# Antibody variants against a Streptomyces peptidoglycan-binding protein

The target was a peptidoglycan-binding domain-containing protein from Streptomyces, possibly a single domain of it. Its site combined helices and loops bearing aromatic and charged side chains.

Target sequence: MPGEGEEEAVTLSLGSSGPEVRELQRRLEAVWAYHGRINGRFDEEVQEAVARYQSWRYVQDDPEGVYGPTTRRLLEENTPEV

Starting antibody Fv: VH: QVQLQESGPGLVKPSETLSLTCTVSGFSLDYDHFHWVRQAPGKGLEWLGVINLSGRTAYNTPFTSRLTISVDTSKNQFSLKLSSVTAADTAVYYCAREELSSEMHWGQGTLVTVSS VL: EIVLTQSPDFQSVTPKEKVTITCRASQSVYNYLHWYQQKPDQSPKLLIKHASTLESGIPSRFSGSGSGTDFTLTINSLEAEDAATYYCQQDFALPYTFGQGTKLEIK

Backbone model:
């Protein structure tokens, strides 16, 4: 079976925007890492929330404050109903 | 400007349910979180739990079986119920609104005494 | 849970002296450490947020420093109205926790 569903997810960081950032904000709020607006803008508050979550989950593979593949996998597993 | 006001009975009997309401001036629909914190007489501050505007909650571990926090956005209120109270639950209860950048706005507090 | 340990528990101080209160966290809270003042029969009042940022309306004799696990609240030239109990508080992770408090009295 070819791996057609193995599309690489986009890494999000400070300055990112759009619907994937809104989804990230909802997931971070659901785990109580994020207290800001769900506005699709990856600002410093979103960056701090990602870093906070990474610290809670002992993420070492992604840069601090950067929503990379490891952080995404763990957060999506933590927030299946978002 | 006064933003939060606790209300409820000041005296509750052991084994019964303590019930409090916090009235808030205006809700932010996107990002406000609402907390309950208590302080036993002569003691320090103890965080009880938090609720967001969608009704999702998180409780401090010792209270997970007894504590219910709820929100009614149509009345600008959030509430606390603590079941099966004992004298150890005697405290001043504070509600607090958490805004962006860790901006906490506290109510004035209300003393609840648990006594026969 | 992140435990915050303040020192000292109690201090009796002379007006105009410099007062230092410390708070140590059981694990890093980065700069998510805040200081509150509480006078009898009042709600807690925010003094310092994010370790070192003075809250609007708070006198400049109050300052905060530190990051990670070790934090300090400083009151330069203590005034009589500063007699109160002081708490550190972290909001890095749930459950939010407070230090046990430091009571300052005026000699």
């Amino acid at each position: 079976m070819p791996g057609e569903g193995e599309e690489e997810a986009v890494t999000l960081s400070l300055g990112s925007s759009g619907p994937e950032v809104r989804e990230l904000q909802r997931r971070l709020e659901a785990v109580w890492a994020y207290h800001g607006r769900i506005n699709g803008r990856f600002d410093e508050e979103v960056q701090e929330a990602v870093a906070r979550y990474q610290s809670w989950r002992y993420v070492q593979d992604d840069p601090e404050g950067v929503y990379g593949p490891t952080t995404r996998r763990l957060l999506e597993e933590n927030t299946p109903e978002v | 400007q006064v933003q939060l006001q606790e209300s409820g009975p000041g005296l509750v009997k052991p084994s019964e349910t303590l019930s409090l309401t916090c009235t808030v001036s205006g809700f932010s629909l996107d990002y406000d979180h609402f907390h309950w914190v208590r302080q036993a007489p002569g003691k320090g501050l103890e965080w009880l739990g938090v609720i967001n505007l969608s009704g999702r909650t998180a409780y401090n571990t010792p209270f997970t079986s007894r504590l219910t926090i709820s929100v009614d956005t149509s009345k600008n209120q959030f509430s606390l119920k603590l079941s099966s109270v004992t004298a150890a639950d005697t405290a001043v209860y504070y509600c607090a609104r958490e805004e962006l950048s860790s901006e906490m706005h506290w109510g004035q507090g209300t003393l609840v005494t648990v006594s026969s | 849970e992140i435990v915050l340990t303040q020192s000292p528990d109690f201090q009796s101080v002379t007006p105009k002296e410099k007062v230092t209160i410390t708070c140590r966290a059981s694990q890093s809270v980065y700069n998510y450490l805040h200081w509150y003042q509480q006078k009898p029969d009042q709600s807690p009042k925010l003094l310092i947020k994010h370790a070192s940022t003075l809250e609007s309306g708070i006198p400049s004799r109050f300052s905060g420093s530190g990051s990670g696990t070790d934090f300090t609240l400083t009151i330069n030239s203590l005034e009589a109205e500063d007699a109160a109990t002081y708490y550190c508080q972290q909001d890095f992770a749930l459950p939010y926790t407070f230090g046990q408090g430091t009571k300052l009295e005026i000699k």

All structures and effects described here were computed, and none was measured. H: and L: mark the antibody's heavy and light chains, each numbered sequentially; unprefixed residues belong to the target.

## H:Leu100 to Ser

In the starting design, the first baseline, H:Leu100 of CDR-H3 grazed His35, Gly36 and Glu45. With serine, the modelled interaction got much stronger. Serine brushed the same residues and Arg37, while L:Phe92 lost a backbone hydrogen bond to Trp56. A small, neutral side chain probably suited these polar surroundings better than a poorly buried hydrophobic one. This candidate became the baseline.

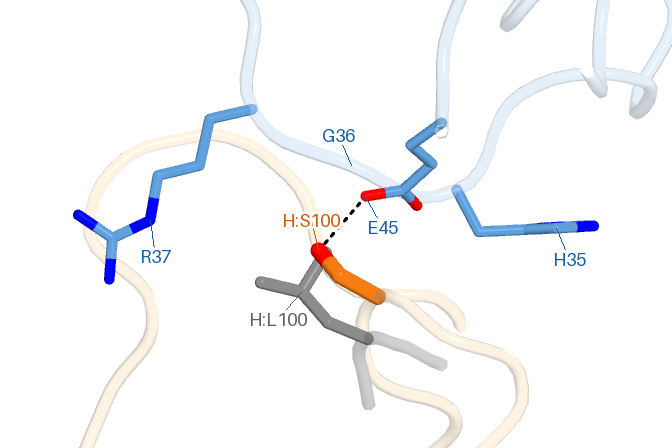
H:Leu100 to Ser beside His35, Gly36, Arg37 and Glu45, with the old side chain gray, the new one orange and target residues blue. Throughout, dashed lines are the polar contacts of just the one model drawn; some don't hold up in repeat predictions, and the text doesn't count them.

## H:Ser100 to Lys

Lysine next replaced that lightly touching serine. The predicted effect was negative, and serine stayed. Lysine packed against Glu45 without forming a salt bridge, so its bulk and charge may have gone uncompensated.

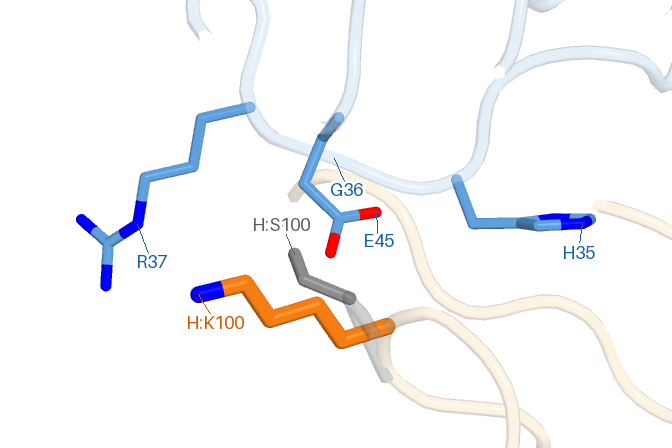
H:Ser100 to Lys near His35, Gly36, Arg37 and Glu45.

## L:Tyr30 to Leu and L:Phe92 to Met

L:Tyr30 in CDR-L1 hydrogen-bonded to Ser55, while L:Phe92 in CDR-L3 lay against Arg52 and Trp56. The candidate greatly underperformed in silico. Leucine only grazed Glu64, methionine offered just a backbone hydrogen bond to Trp56, and two bonds to His35 disappeared elsewhere. Lost aromatic packing was a likely cause, though the replacements' shares were unclear.

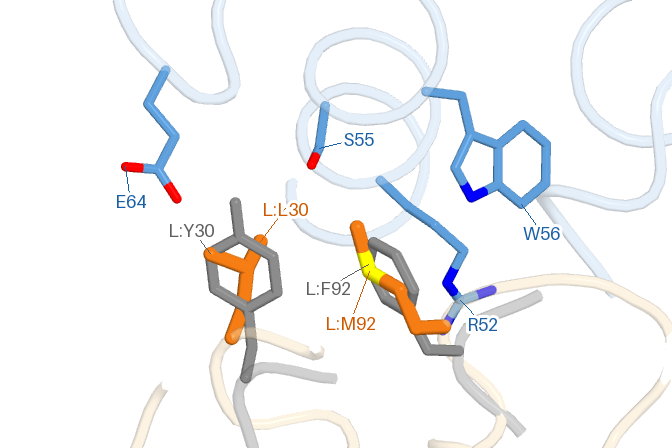
L:Tyr30 to Leu and L:Phe92 to Met, with Arg52, Ser55, Trp56 and Glu64.

## L:Tyr96 to Gly

L:Tyr96 in CDR-L3 formed a hydrogen bond with His35. Glycine was predicted to diminish binding sharply, and the antibody could not be placed reliably. Removing the ring presumably cost both that bond and support for the loop.

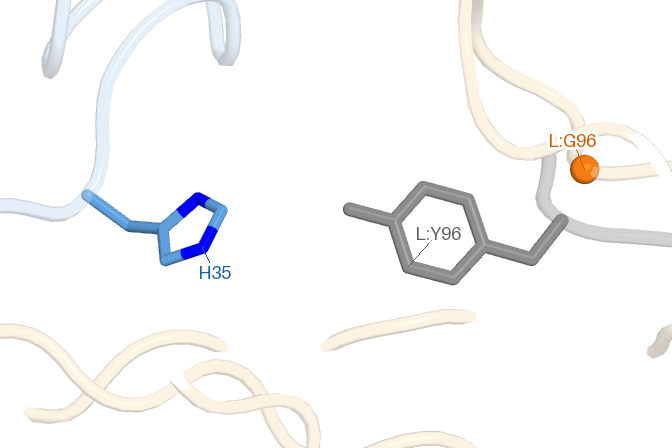
L:Tyr96 to Gly, shown with His35.

## H:Leu29 to Asp

H:Leu29 in CDR-H1 had no consistent contact with the target. Aspartate left predicted binding essentially unchanged and was not kept. It made no lasting contact either, which may explain the indifference.

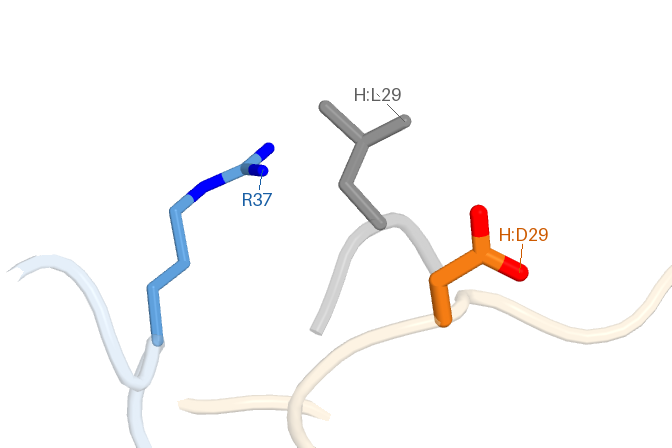
H:Leu29 to Asp, shown with Arg37.

## H:Arg56 to Ala and L:Tyr32 to Trp

H:Arg56 in CDR-H2 rested on Ala30 and Trp32, and L:Tyr32 in CDR-L1 on Arg52. The modelled interface deteriorated badly. The new tryptophan still met Arg52, but alanine scarcely reached Trp32. Losing arginine's long packing surface was a plausible cause, although the larger ring could also have contributed.

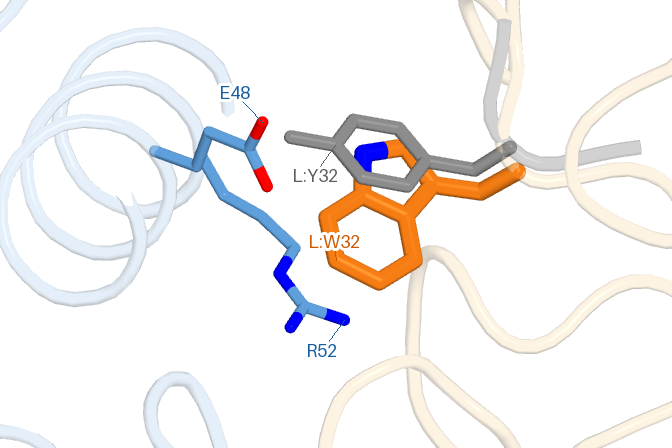
L:Tyr32 to Trp beside Glu48 and Arg52.

## L:Leu94 to Tyr

L:Leu94 in CDR-L3 sat against the target's Trp32. Tyrosine had a strongly negative predicted effect. No dependable binding arrangement emerged, perhaps because the space beside Trp32 could not hold a larger side chain.

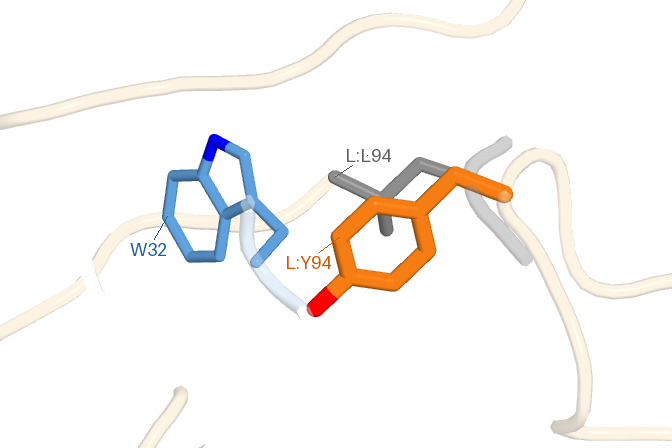
L:Leu94 to Tyr, shown with Trp32.

## L:Asn31 to Lys

L:Asn31 in CDR-L1 made no persistent target contact. Lysine was predicted to boost binding and joined the baseline. It formed a salt bridge with Glu48, its length and positive charge apparently engaging a carboxylate that asparagine had missed.

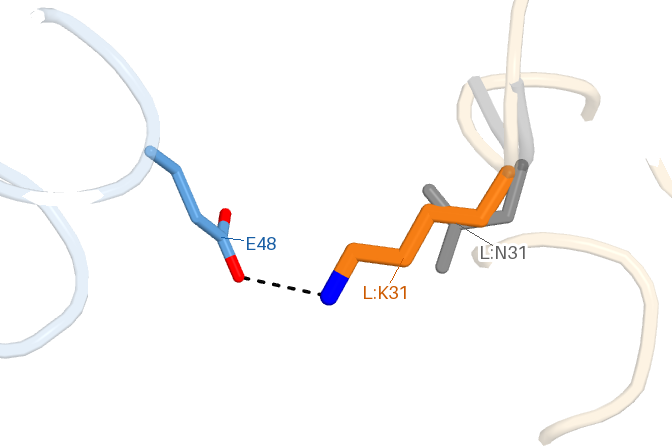
L:Asn31 to Lys beside Glu48.

## H:Ser100 to Asp and L:Tyr32 to Asn

H:Ser100 lightly touched His35 and Glu45; L:Tyr32 hydrogen-bonded to Glu48 and leaned on Arg52. The modelled interaction got weaker. Asparagine bonded to Arg52, but aspartate lay near the similarly charged Glu45, and the L:Lys31 salt bridge vanished. Repulsion, the lost bridge or both may have been responsible.

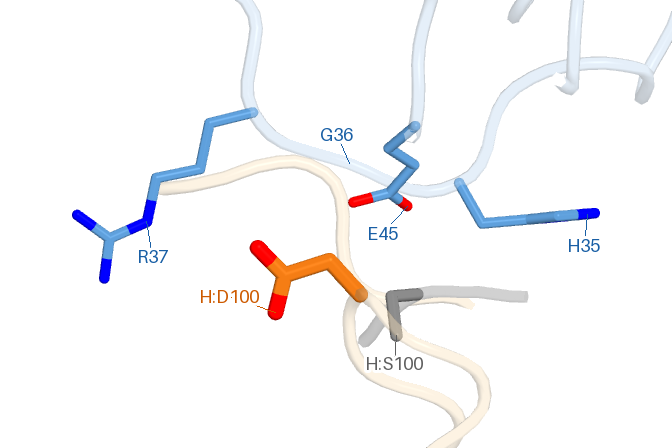
H:Ser100 to Asp near His35, Gly36, Arg37 and Glu45.

## H:Val50 to Leu and L:Tyr32 to Asn

H:Val50 in CDR-H2 packed against Trp32, while L:Tyr32 engaged Glu48 and Arg52. This pair underperformed the baseline in silico by a wide margin. The antibody sat differently, with leucine still on Trp32 and asparagine meeting Arg57 and the backbone of Trp56. Either extra bulk or the missing ring could have shifted it.

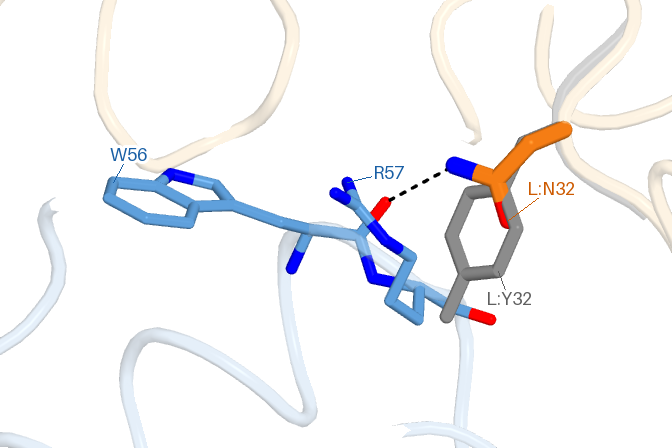
L:Tyr32 to Asn near Trp56 and Arg57, with the old binder superimposed on the new pose.

## H:Glu99 to Pro and L:Glu55 to Ala

H:Glu99 in CDR-H3 skimmed His35 and Gly36, whereas L:Glu55 in CDR-L2 lacked stable target contact. The modelled interface improved, and both replacements were carried forward. Proline only brushed His35, and alanine remained uninvolved. However, the backbones of H:Tyr31, H:Glu98 and H:Ser101 gained hydrogen bonds to His35, while H:His33 let go of Glu29. Proline may have steadied the loop, or shedding two negative charges may have suited this acidic target; neither replacement was tested alone.

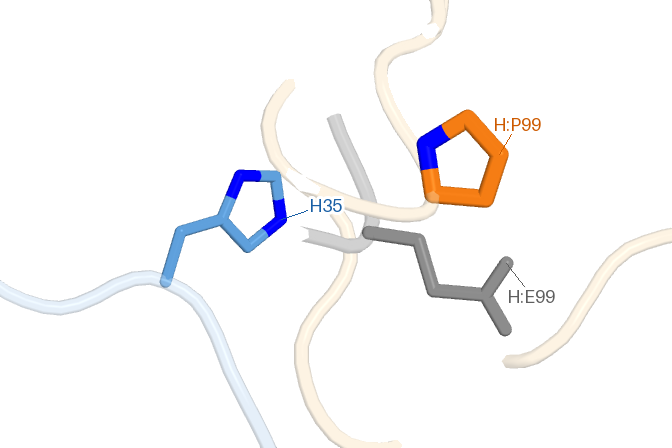
H:Glu99 to Pro beside His35.

## L:Tyr30 to Thr

L:Tyr30 both packed against Ser55 and hydrogen-bonded to it. Threonine made the modelled interaction much weaker. It hardly touched Ser55, and backbone bonds from H:Ser101 to His35 and L:Phe92 to Arg52 disappeared. As with leucine earlier, the side chain seemed too short.

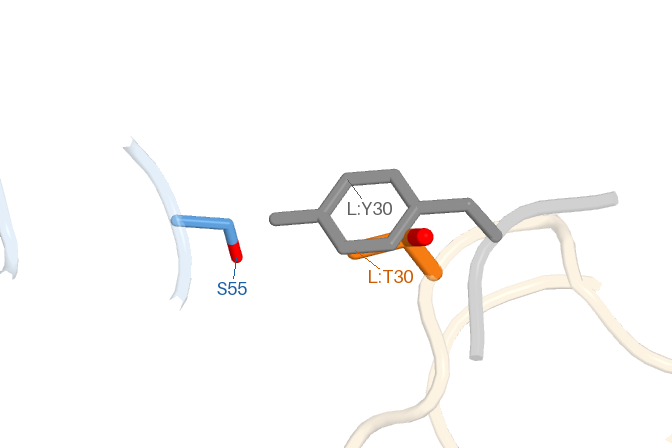
L:Tyr30 to Thr beside Ser55.

## H:Ser101 to Asn and L:Tyr32 to Ile

H:Ser101 in CDR-H3 bonded to His35 through its backbone, and L:Tyr32 still contacted Glu48 and Arg52. Together, the replacements were predicted to diminish binding greatly. Asparagine made several bonds with His35, isoleucine lay against Glu48, and further bonds appeared elsewhere. Yet the L:Lys31 salt bridge was lost, as were the bonds from H:Tyr31 and H:Glu98 to His35. These losses may have outweighed the gains.

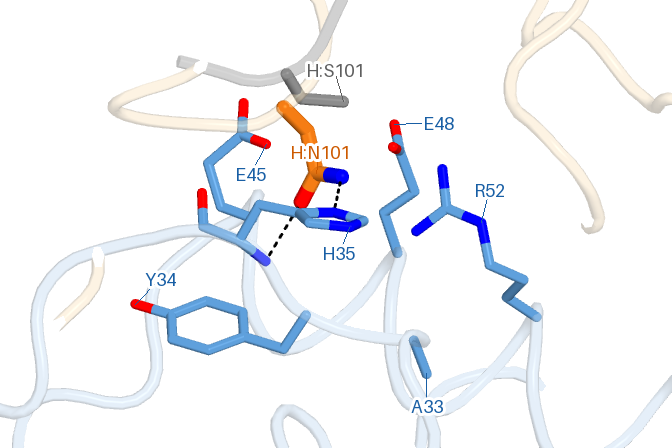
H:Ser101 to Asn, with Tyr34, His35, Glu45 and Glu48.

## H:Tyr31 to Glu

H:Tyr31 in CDR-H1 covered Gly36 and Arg37, its backbone bonding to His35. With glutamate, the modelled interface deteriorated severely. The new residue packed against Arg37 without a salt bridge, and both it and H:Glu98 lacked the former backbone bonds to His35. A broad ring apparently served this loop better than a complementary charge.

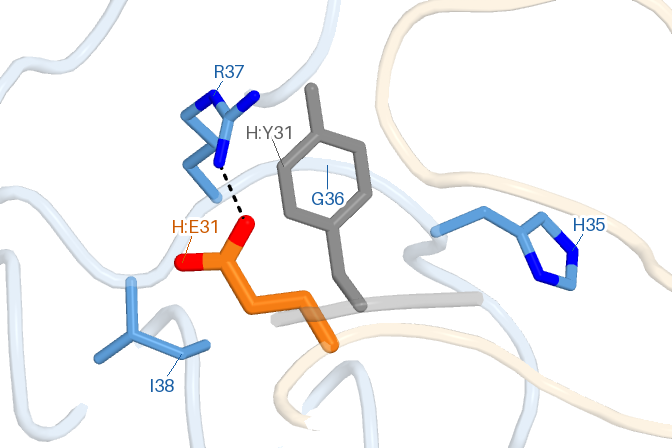
H:Tyr31 to Glu beside His35, Gly36, Arg37 and Ile38.

## L:Phe92 to Tyr

L:Phe92 met Arg52 and Trp56 through both packing and backbone hydrogen bonds. The predicted effect of adding a hydroxyl was strongly negative. Tyrosine kept the packing and bonded to Ser55, but L:Tyr30 lost its own Ser55 bond, and backbone bonds to Trp56 and His35 were lost too. The two tyrosines may have competed for one partner.

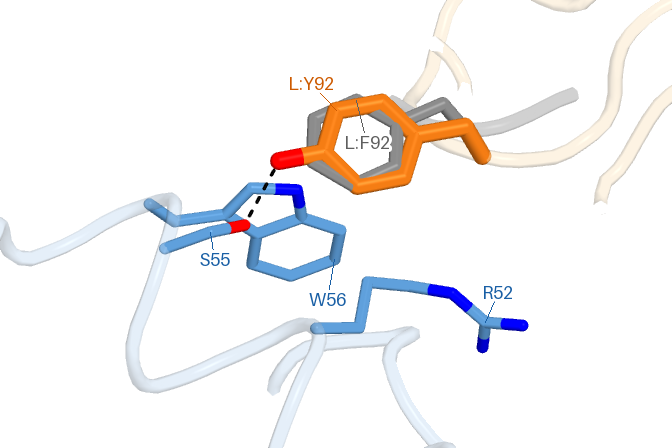
L:Phe92 to Tyr beside Arg52, Ser55 and Trp56.

## The best design and what the predictions favored

The best candidate combined H:Pro99, H:Ser100, L:Lys31 and L:Ala55, and far outperformed the start in silico, with a confidently modelled interface.

Final sequence: VH: QVQLQESGPGLVKPSETLSLTCTVSGFSLDYDHFHWVRQAPGKGLEWLGVINLSGRTAYNTPFTSRLTISVDTSKNQFSLKLSSVTAADTAVYYCAREPSSSEMHWGQGTLVTVSS VL: EIVLTQSPDFQSVTPKEKVTITCRASQSVYKYLHWYQQKPDQSPKLLIKHASTLASGIPSRFSGSGSGTDFTLTINSLEAEDAATYYCQQDFALPYTFGQGTKLEIK

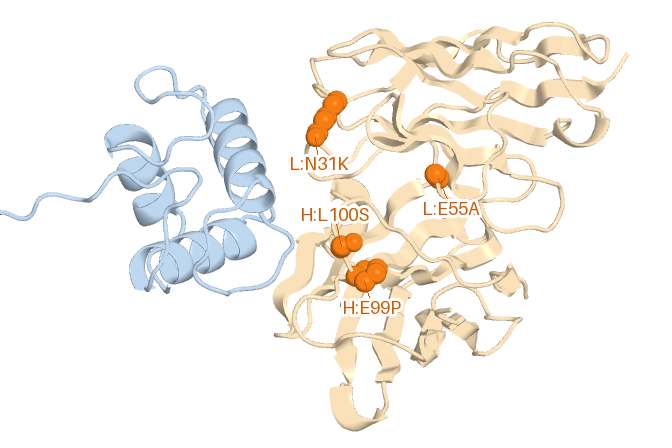
The final complex, with the target pale blue, the binder pale orange and side chains that differ from the start as orange spheres.

The predictions favored surrounding the target's Trp32 with H:His33, H:Val50, H:Asn52, H:Arg56, H:Ala58 and L:Leu94. Along the loop from His35 to Arg37, they favored backbone hydrogen bonds to His35, the ring of H:Tyr31 and a small, neutral residue like H:Ser100. On the helical surface, they preferred positive L:Lys31 opposite Glu48, the long reach of L:Tyr30 to Ser55, and the plain ring of L:Phe92 against Arg52 and Trp56. L:Tyr32 also seemed worth keeping, although it was never replaced alone.

The models argued against bulk or charge in place of H:Ser100, enlarging L:Leu94, stripping away the side chain of L:Tyr96, and adding hydrogen bonds at the expense of existing ones.